Target, the bacterial regulatory protein MunI: MNKQTDLILIGEQIRKIRKEKGFSQEGFANFIEMNRGYYGTVERGEANVTVLNLLKILKGLDTTPNELFPPTTYRAKKNIG

Starting nanobody, numbered sequentially along the chain: QVQLVESGGGLVQAGGSLRLSCAASGFTFSNIIMGWYRQAPGKQRELVAAIKSSGNTYYADFVKGRFTISRGNAKNTVYLQMNSLSVEDTAVYYCATLGKIRTSSGLRQYWGQGTQVTVSS

The predicted pose of the binder on its target:
């Protein structure tokens, strides 16, 4: 399944909202006390962001999950293998 | 009933200082990230500084070191101390909530009417 695509979409929406609010990437990472390099990987969809780090980002953007995620599609989790 | 009222703008010579204030009412101030934005004629509005309820701050690259944002949660007030002003800082400065706030009027972002800062050379 395409876990990479979901992470890219989330990262793109984070980047969009950050830019709309006027933050630079590095300044925002510092504002929410997140490592700059790691934050960059989240915006590019390269990191499998943890729930706690996603919450830090949402709180720093002062936004709701609805604005970060398009309509949630939950898939029945298949076992690996 | 949500209001953001800026004050402290005016005319100042280059190198001078101004202190802006933003009095907030009609919402639970202590939970909200507050920001100062500015808009110069013919330019897009840009974020100048932001402050969390915890006190953590953000400064745009162009203002770091010259401006200081602060908040008095007991007074529901946000401040912007602006030092070493230059002509490029001339703009209308707006106090704003960073995101949307749920109130009896709905979920929306709030902006003040703005205060003019003019820096003469």
């Amino acid at each position: 399944m395409n876990k990479q695509t979901d992470l890219i979409l989330i990262g793109e929406q984070i980047r969009k909202i950050r830019k709309e609010k006027g933050f630079s990437q590095e300044g925002f990472a510092n504002f929410i006390e997140m490592n700059r390099g790691y934050y960059g990987t989240v915006e590019r969809g390269e990191a499998n962001v943890t729930v706690l780090n996603l919450l830090k980002i949402l709180k720093g953007l002062d936004t709701t999950p609805n604005e970060l995620f398009p309509p949630t599609t939950y898939r029945a989790k298949k076992n690996i293998g | 009933q949500v209001q953001l009222v800026e004050s402290g703008g005016g005319l100042v010579q280059a190198g001078g200082s101004l202190r802006l204030s933003c009095a907030a009412s009609g919402f639970t101030f202590s939970n909200i990230i507050m920001g100062w934005y500015r808009q110069a004629p013919g330019k897009q509005r840009e974020l100048v500084a932001a402050i969390k309820s915890s006190g953590n701050t953000y400064y745009a690259d162009f203002v770091k070191g010259r401006f200081t944002i602060s908040r008095g949660n007991a007074k529901n007030t946000v401040y912007l101390q602006m030092n070493s002003l230059s002509v490029e800082d001339t703009a209308v400065y707006y106090c704003a909530t960073l995101g949307k706030i749920r109130t009896s009027s709905g979920l929306r972002q709030y902006w003040g009417q703005g205060t003019q800062v003019t820096v003469s050379s």

Every structure and binding outcome here is predicted, not measured.

When L98I goes into the binder, predicted affinity for the target rises. In CDR3, Ile98 keeps the leucine's backbone hydrogen bond to target Lys21 and its packing against target Phe23, while binder Ala50 loses contact with target Phe31. These contacts do not explain the gain. The mutant becomes the incumbent, the best design so far and the base for further replacements.

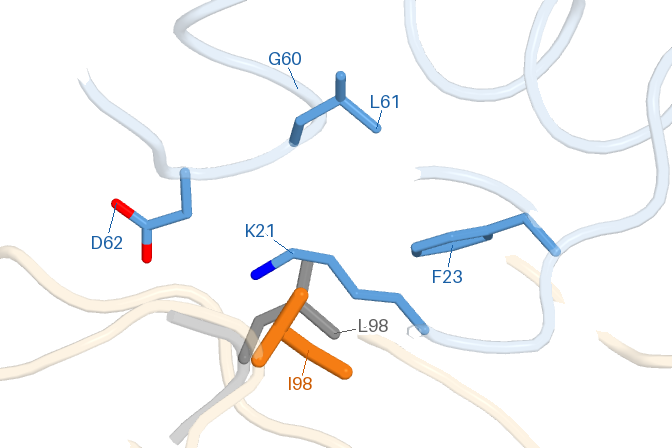
L98I near target Lys21 and Phe23, with the old side chain gray, the new one orange and target residues blue. These views use one predicted model apiece and draw its polar contacts as dashes; the description keeps to bonds found in a majority of the models.

Entry for the Y58E mutant. Predicted verdict: greatly impaired binder. Tyr58 in CDR2 lies against target Phe23, Gly27 and Phe31 and hydrogen bonds to the backbone of target Ser24. With glutamate, the complex cannot be modelled reliably. A charged carboxylate is probably a poor substitute for a ring on this largely nonpolar surface.

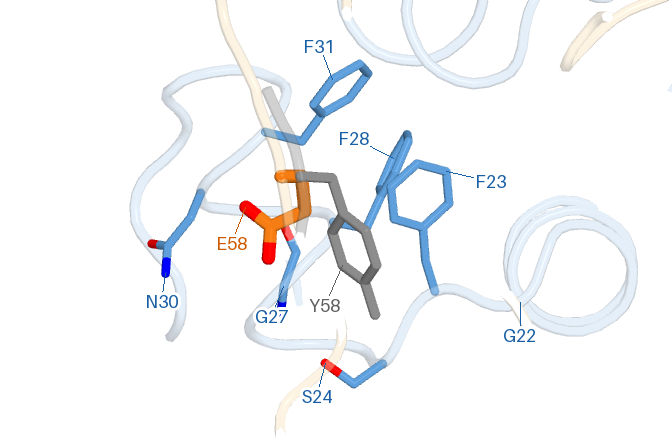
Y58E with target Phe23, Ser24, Gly27 and Phe31.

Judged against the incumbent, the I98E mutant's modelled hold on the target is far looser. No dependable binding geometry emerges, so the new contacts are unknown. Leucine and isoleucine both rest against target Phe23, which suggests that glutamate pays to shed water in a spot suited to a hydrocarbon, even with target Lys21 nearby.

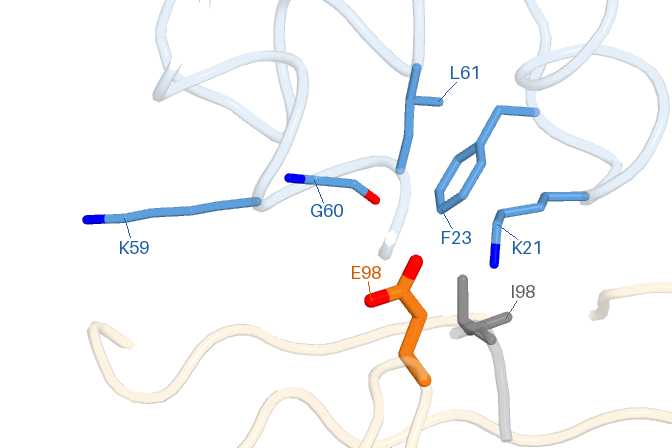
I98E beside target Lys21 and Phe23.

The A50Q mutant's affinity is estimated to be far lower than the incumbent's. The methyl group of Ala50 in CDR2 touches target Phe23, and the glutamine version cannot be placed on the target with confidence. There may be too little room for a longer, polar side chain.

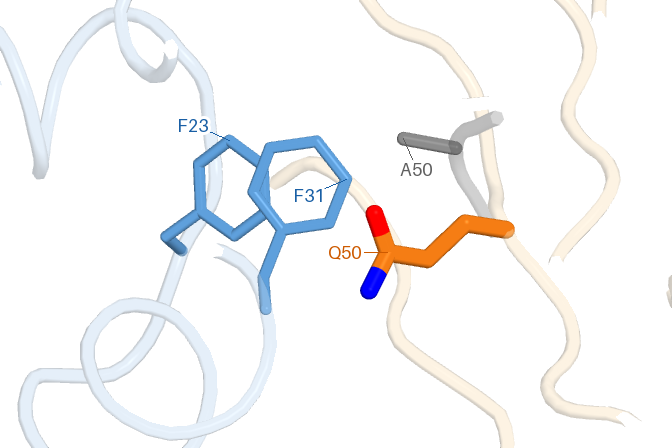
A50Q with target Phe23 and Phe31.

Y58F+G99V sharply weakens predicted binding. Phenylalanine keeps the ring of binder Tyr58 but lacks a hydroxyl to offer target Ser24. Valine adds bulk in CDR3 where Gly99 only grazes target Lys21 and Asp62, and may restrict the loop's backbone. The resulting model is too uncertain to read, and either replacement could be responsible.

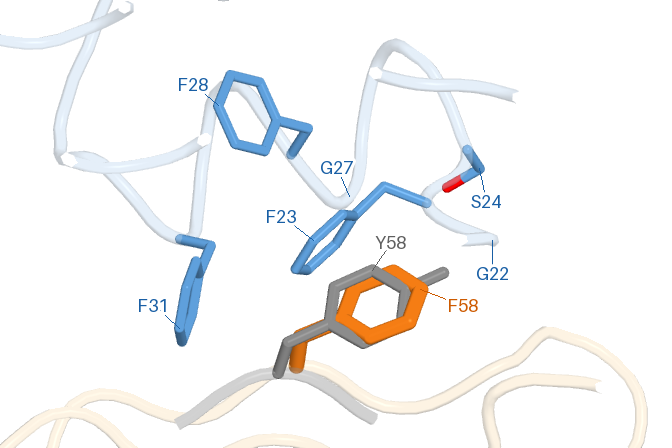
Y58F among target Phe23, Ser24, Gly27 and Phe31.

When Y58M goes into the binder, computed affinity falls steeply. Met58 still reaches target Phe23, Gly27 and Phe31, and binder Ala50 regains contact with that last ring, but the hydrogen bond to target Ser24 is gone. Nonpolar contact alone seems insufficient without the tyrosine's hydroxyl, its flat ring or both.

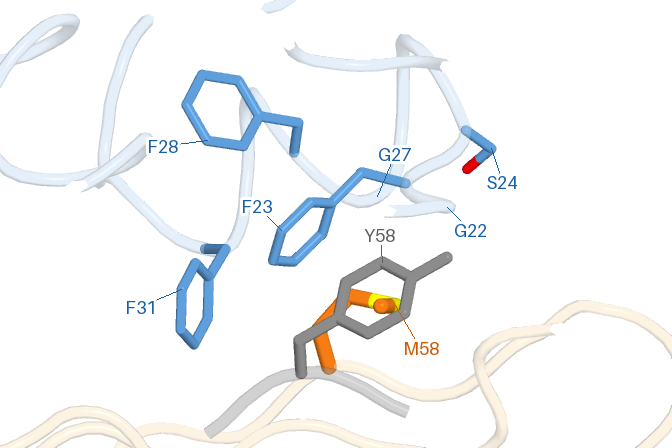
Y58M near target Phe23, Ser24, Gly27 and Phe31.

Entry for the Y58N mutant. Predicted verdict: severely impaired binder. Asn58 touches target Phe23 and Phe31 but loses Gly27 and the bond to Ser24. Binder Ile98 also leaves target Phe23, while binder Ala50 picks up target Phe31. Asparagine can donate hydrogen bonds, but appears too short to reach the tyrosine's partner.

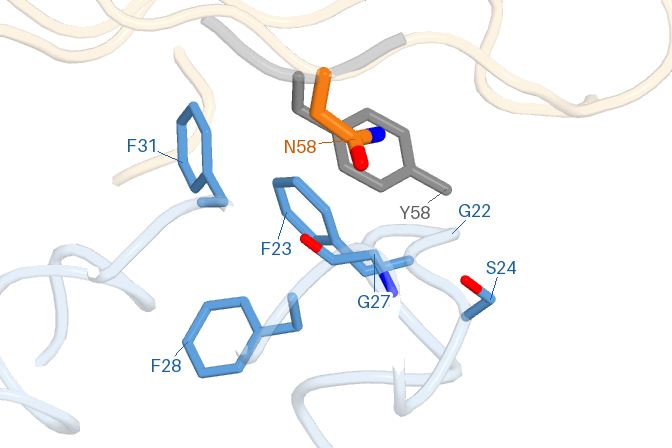
Y58N with target Phe23, Ser24, Gly27 and Phe31.

Judged against the incumbent, the K52D mutant's predicted hold is neither firmer nor looser. In CDR2, Asp52 stays against target Phe31 but lacks the lysine's hydrogen bond to that residue's backbone. Binder Asn56 trades a hydrogen bond to target Glu33 for contact with target Phe31. Charge seems to matter little at binder position 52, and the replacement is not kept.

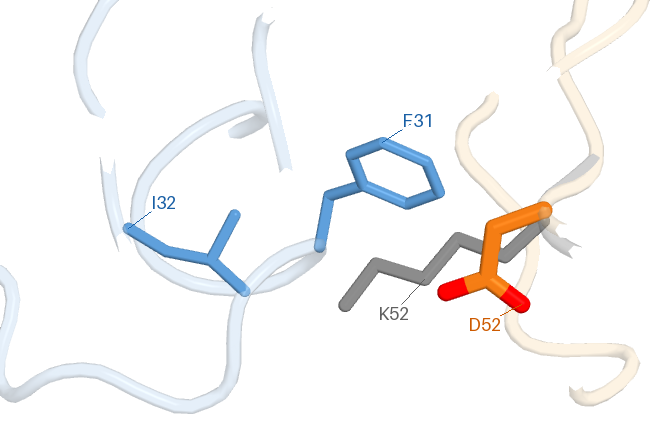
K52D beside target Phe31 and Ile32.

The I33W mutant's affinity is estimated to be much lower than the incumbent's. Ile33 in CDR1 fits against target Phe31, Gly60 and Asp62, with a backbone hydrogen bond to the aspartate. Tryptophan yields no trustworthy arrangement of the complex, plausibly because its indole is too large for the space.

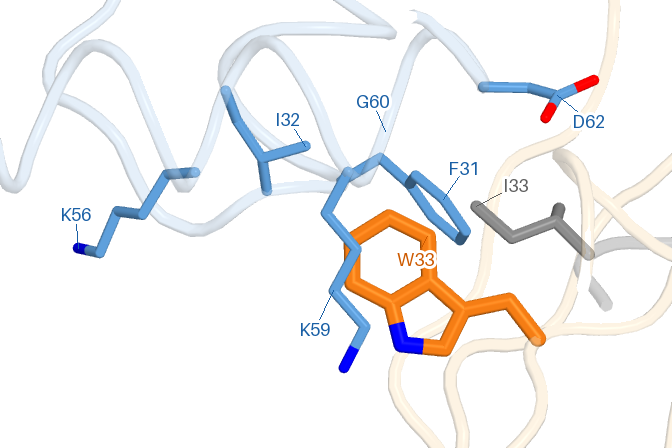
I33W among target Phe31, Gly60 and Asp62.

I33V+K52S improves predicted binding. Binder Val33 gives up target Gly60 but retains the isoleucine's other contacts. Binder Ser52 touches target Phe31 without the lysine's hydrogen bond, and binder Asn56 now lies against that phenylalanine and bonds to its backbone. Smaller side chains may let the loops settle better around it, though neither replacement can be credited alone. Both enter the incumbent.

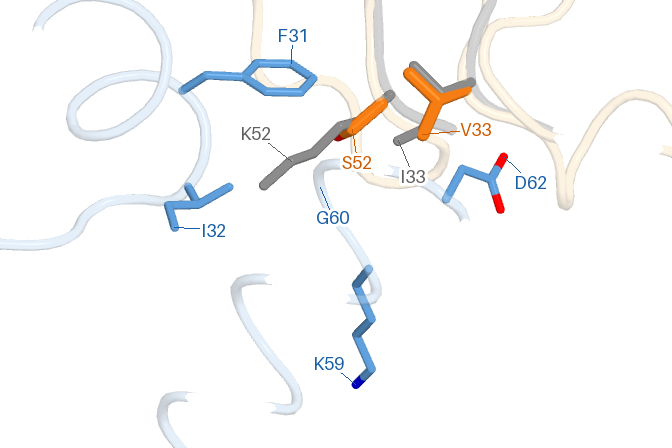
I33V+K52S with target Phe31, Gly60 and Asp62.

When N31S goes into the binder, predicted affinity holds. Asparagine and serine at this CDR1 position both make only marginal contact with target Asp62, so there is apparently little to gain or lose. The incumbent keeps Asn31.

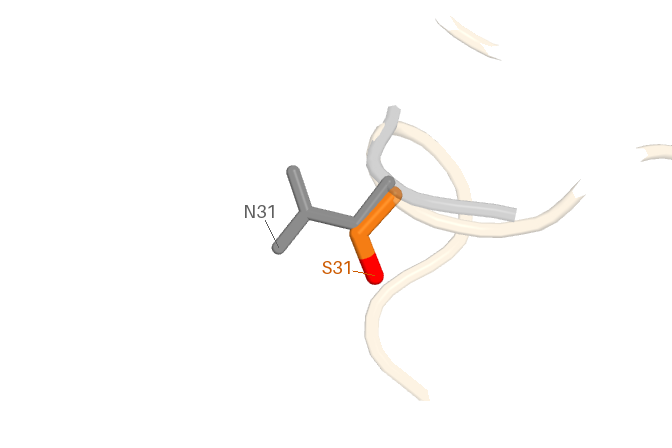
N31S, with no target residue close enough to draw.

Entry for the I32R mutant. Predicted verdict: improved binder. Where the binder's Ile32 in CDR1 hardly reaches target Asp62, Arg32 forms a salt bridge with it. Binder Ile98 also gains packing against target Lys21. The likely benefit is a long, positive side chain meeting a carboxylate that isoleucine cannot pair with. This mutant becomes the incumbent.

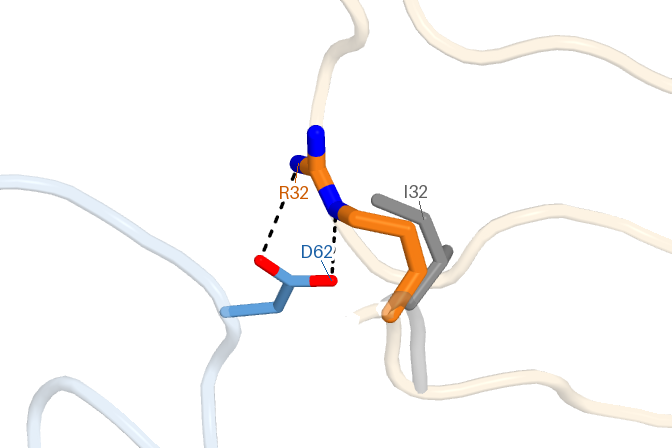
I32R beside target Asp62.

Judged against the incumbent, the R32D+N56R mutant's modelled hold is looser. Binder Asp32 puts a negative charge near target Asp62 in place of the salt bridge. In CDR2, Arg56 stays against target Phe31, shifts its hydrogen bond from that residue's backbone to that of target Asn30, and forms a salt bridge with target Glu33. The damage in CDR1 may outweigh this new pairing, but N56R is not tested alone.

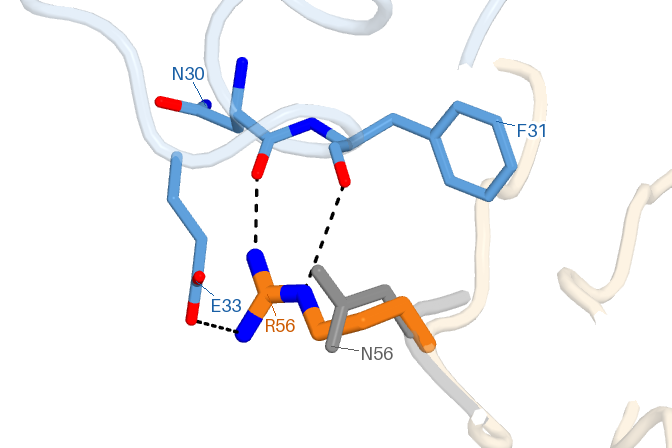
N56R with target Asn30, Phe31 and Glu33.

The V33Y+G99K mutant's affinity is estimated to be far below the incumbent's. Binder Tyr33 retains target Phe31 but loses its packing and backbone bond with target Asp62, which binder Lys99 now touches. Binder Asn56 lets go of target Phe31, and the salt bridge from Lys100 in CDR3 to target Glu67 breaks. Such scattered losses suggest that bulk at one or both positions unseats the binder.

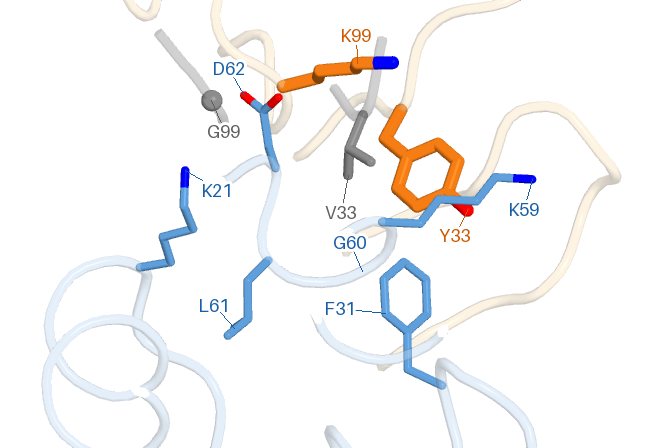
V33Y+G99K near target Lys21, Phe31 and Asp62.

T57R has no appreciable effect on predicted binding. Threonine and arginine alike only brush target Phe31 from this CDR2 position, and the added charge finds no partner. The incumbent stands.

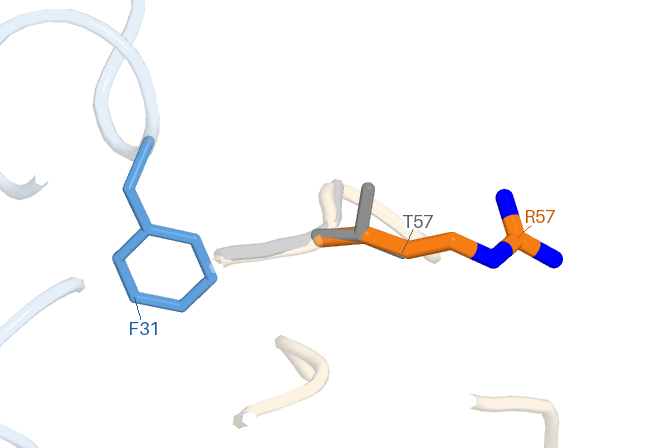
T57R beside target Phe31.

When R32P goes into the binder, computed affinity falls. Pro32 scarcely contacts target Asp62 and cannot form the arginine's salt bridge. With no other contact changing, this supports the charge pair as the reason arginine is favored.

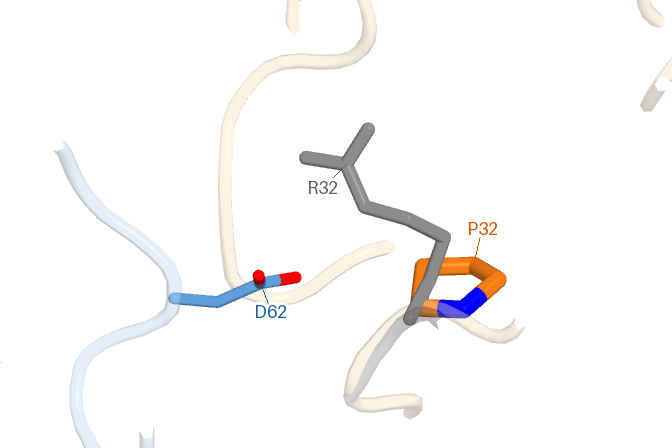
R32P with target Asp62.

Entry for the T57H mutant. Predicted verdict: equivalent binder. His57 has the same glancing contact with target Phe31 as threonine, again suggesting a tolerant position at the rim of the interface. The incumbent keeps Thr57.

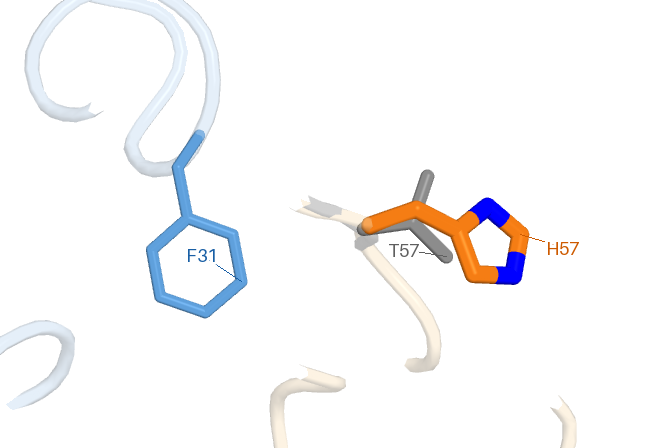
T57H near target Phe31.

Judged against the incumbent, the T57V+Y58S mutant's predicted hold is looser. Binder Val57 remains peripheral, while Ser58 touches target Phe23 and Phe31 but loses Gly27 and the hydrogen bond to Ser24. As with Y58N, binder Ile98 leaves target Phe23 and binder Ala50 meets target Phe31. The earlier single replacements point to the missing tyrosine as the likelier cause, though this pair does not isolate it.

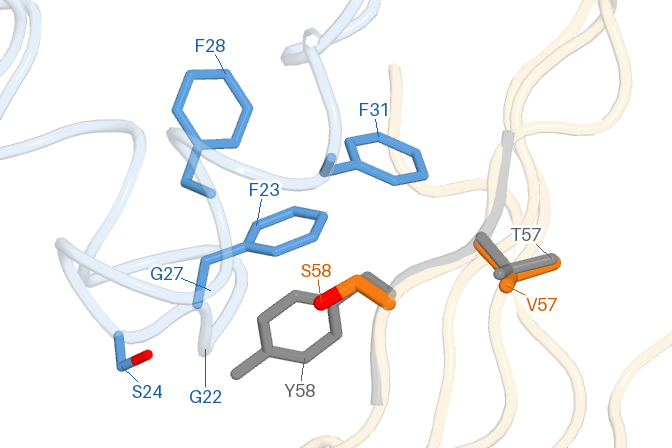
T57V+Y58S with target Phe23, Ser24, Gly27 and Phe31.

The V33G mutant's affinity is estimated to be far lower than the incumbent's. Binder Gly33 preserves the backbone hydrogen bond to target Asp62 but has no side chain to set against that residue or target Phe31. Binder Ile98 shifts its packing from target Lys21 to Asp62, and binder Ala50 gains target Phe31. Glycine probably leaves a gap and may make the loop too flexible.

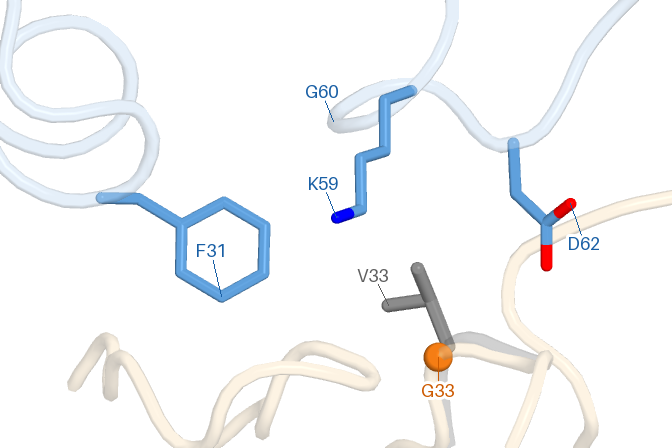
V33G among target Phe31, Gly60 and Asp62.

The best design overall carries I32R+I33V+K52S+L98I, has a confidently modelled interface and is predicted to bind far better than the start: QVQLVESGGGLVQAGGSLRLSCAASGFTFSNRVMGWYRQAPGKQRELVAAISSSGNTYYADFVKGRFTISRGNAKNTVYLQMNSLSVEDTAVYYCATIGKIRTSSGLRQYWGQGTQVTVSS

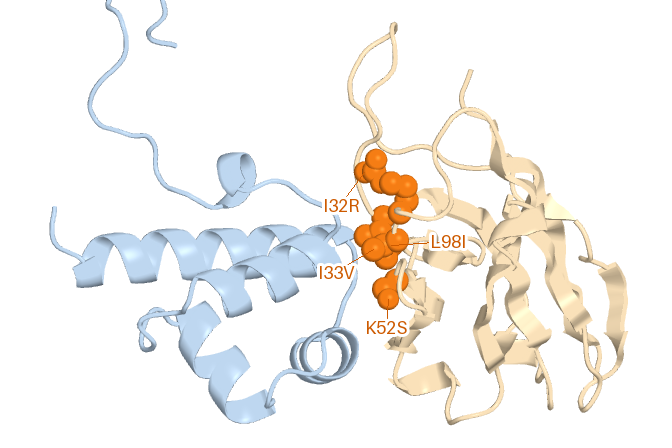
The final complex, with the target pale blue, the binder pale orange and the side chains that differ from the start as orange spheres.

The predictions favor a binder that covers target Phe23 and Phe31 with closely fitting, largely nonpolar side chains. On the binder, that means tyrosine at 58, whose ring packs while its hydroxyl reaches the backbone of target Ser24, along with isoleucine at 98, a small alanine at 50 and a modest branched residue such as valine at 33. Framework Leu47 also lies against target Gly22 and Phe23, though it is never varied.

Around this patch, the models favor arginine at binder position 32 to pair with target Asp62. The best design also keeps hydrogen bonds from its Tyr37 and Ile98 to target Lys21, from its Val33 to target Asp62 and from its Asn56 to target Phe31, plus a salt bridge from its Lys100 to target Glu67, although their separate worth is untested. Binder positions 31, 52 and 57 tolerate the replacements tried. The changes predicted to cost most are glutamate at binder 58 or 98, other departures from Tyr58, glutamine at 50, and either a bulky aromatic or no side chain at all at 33.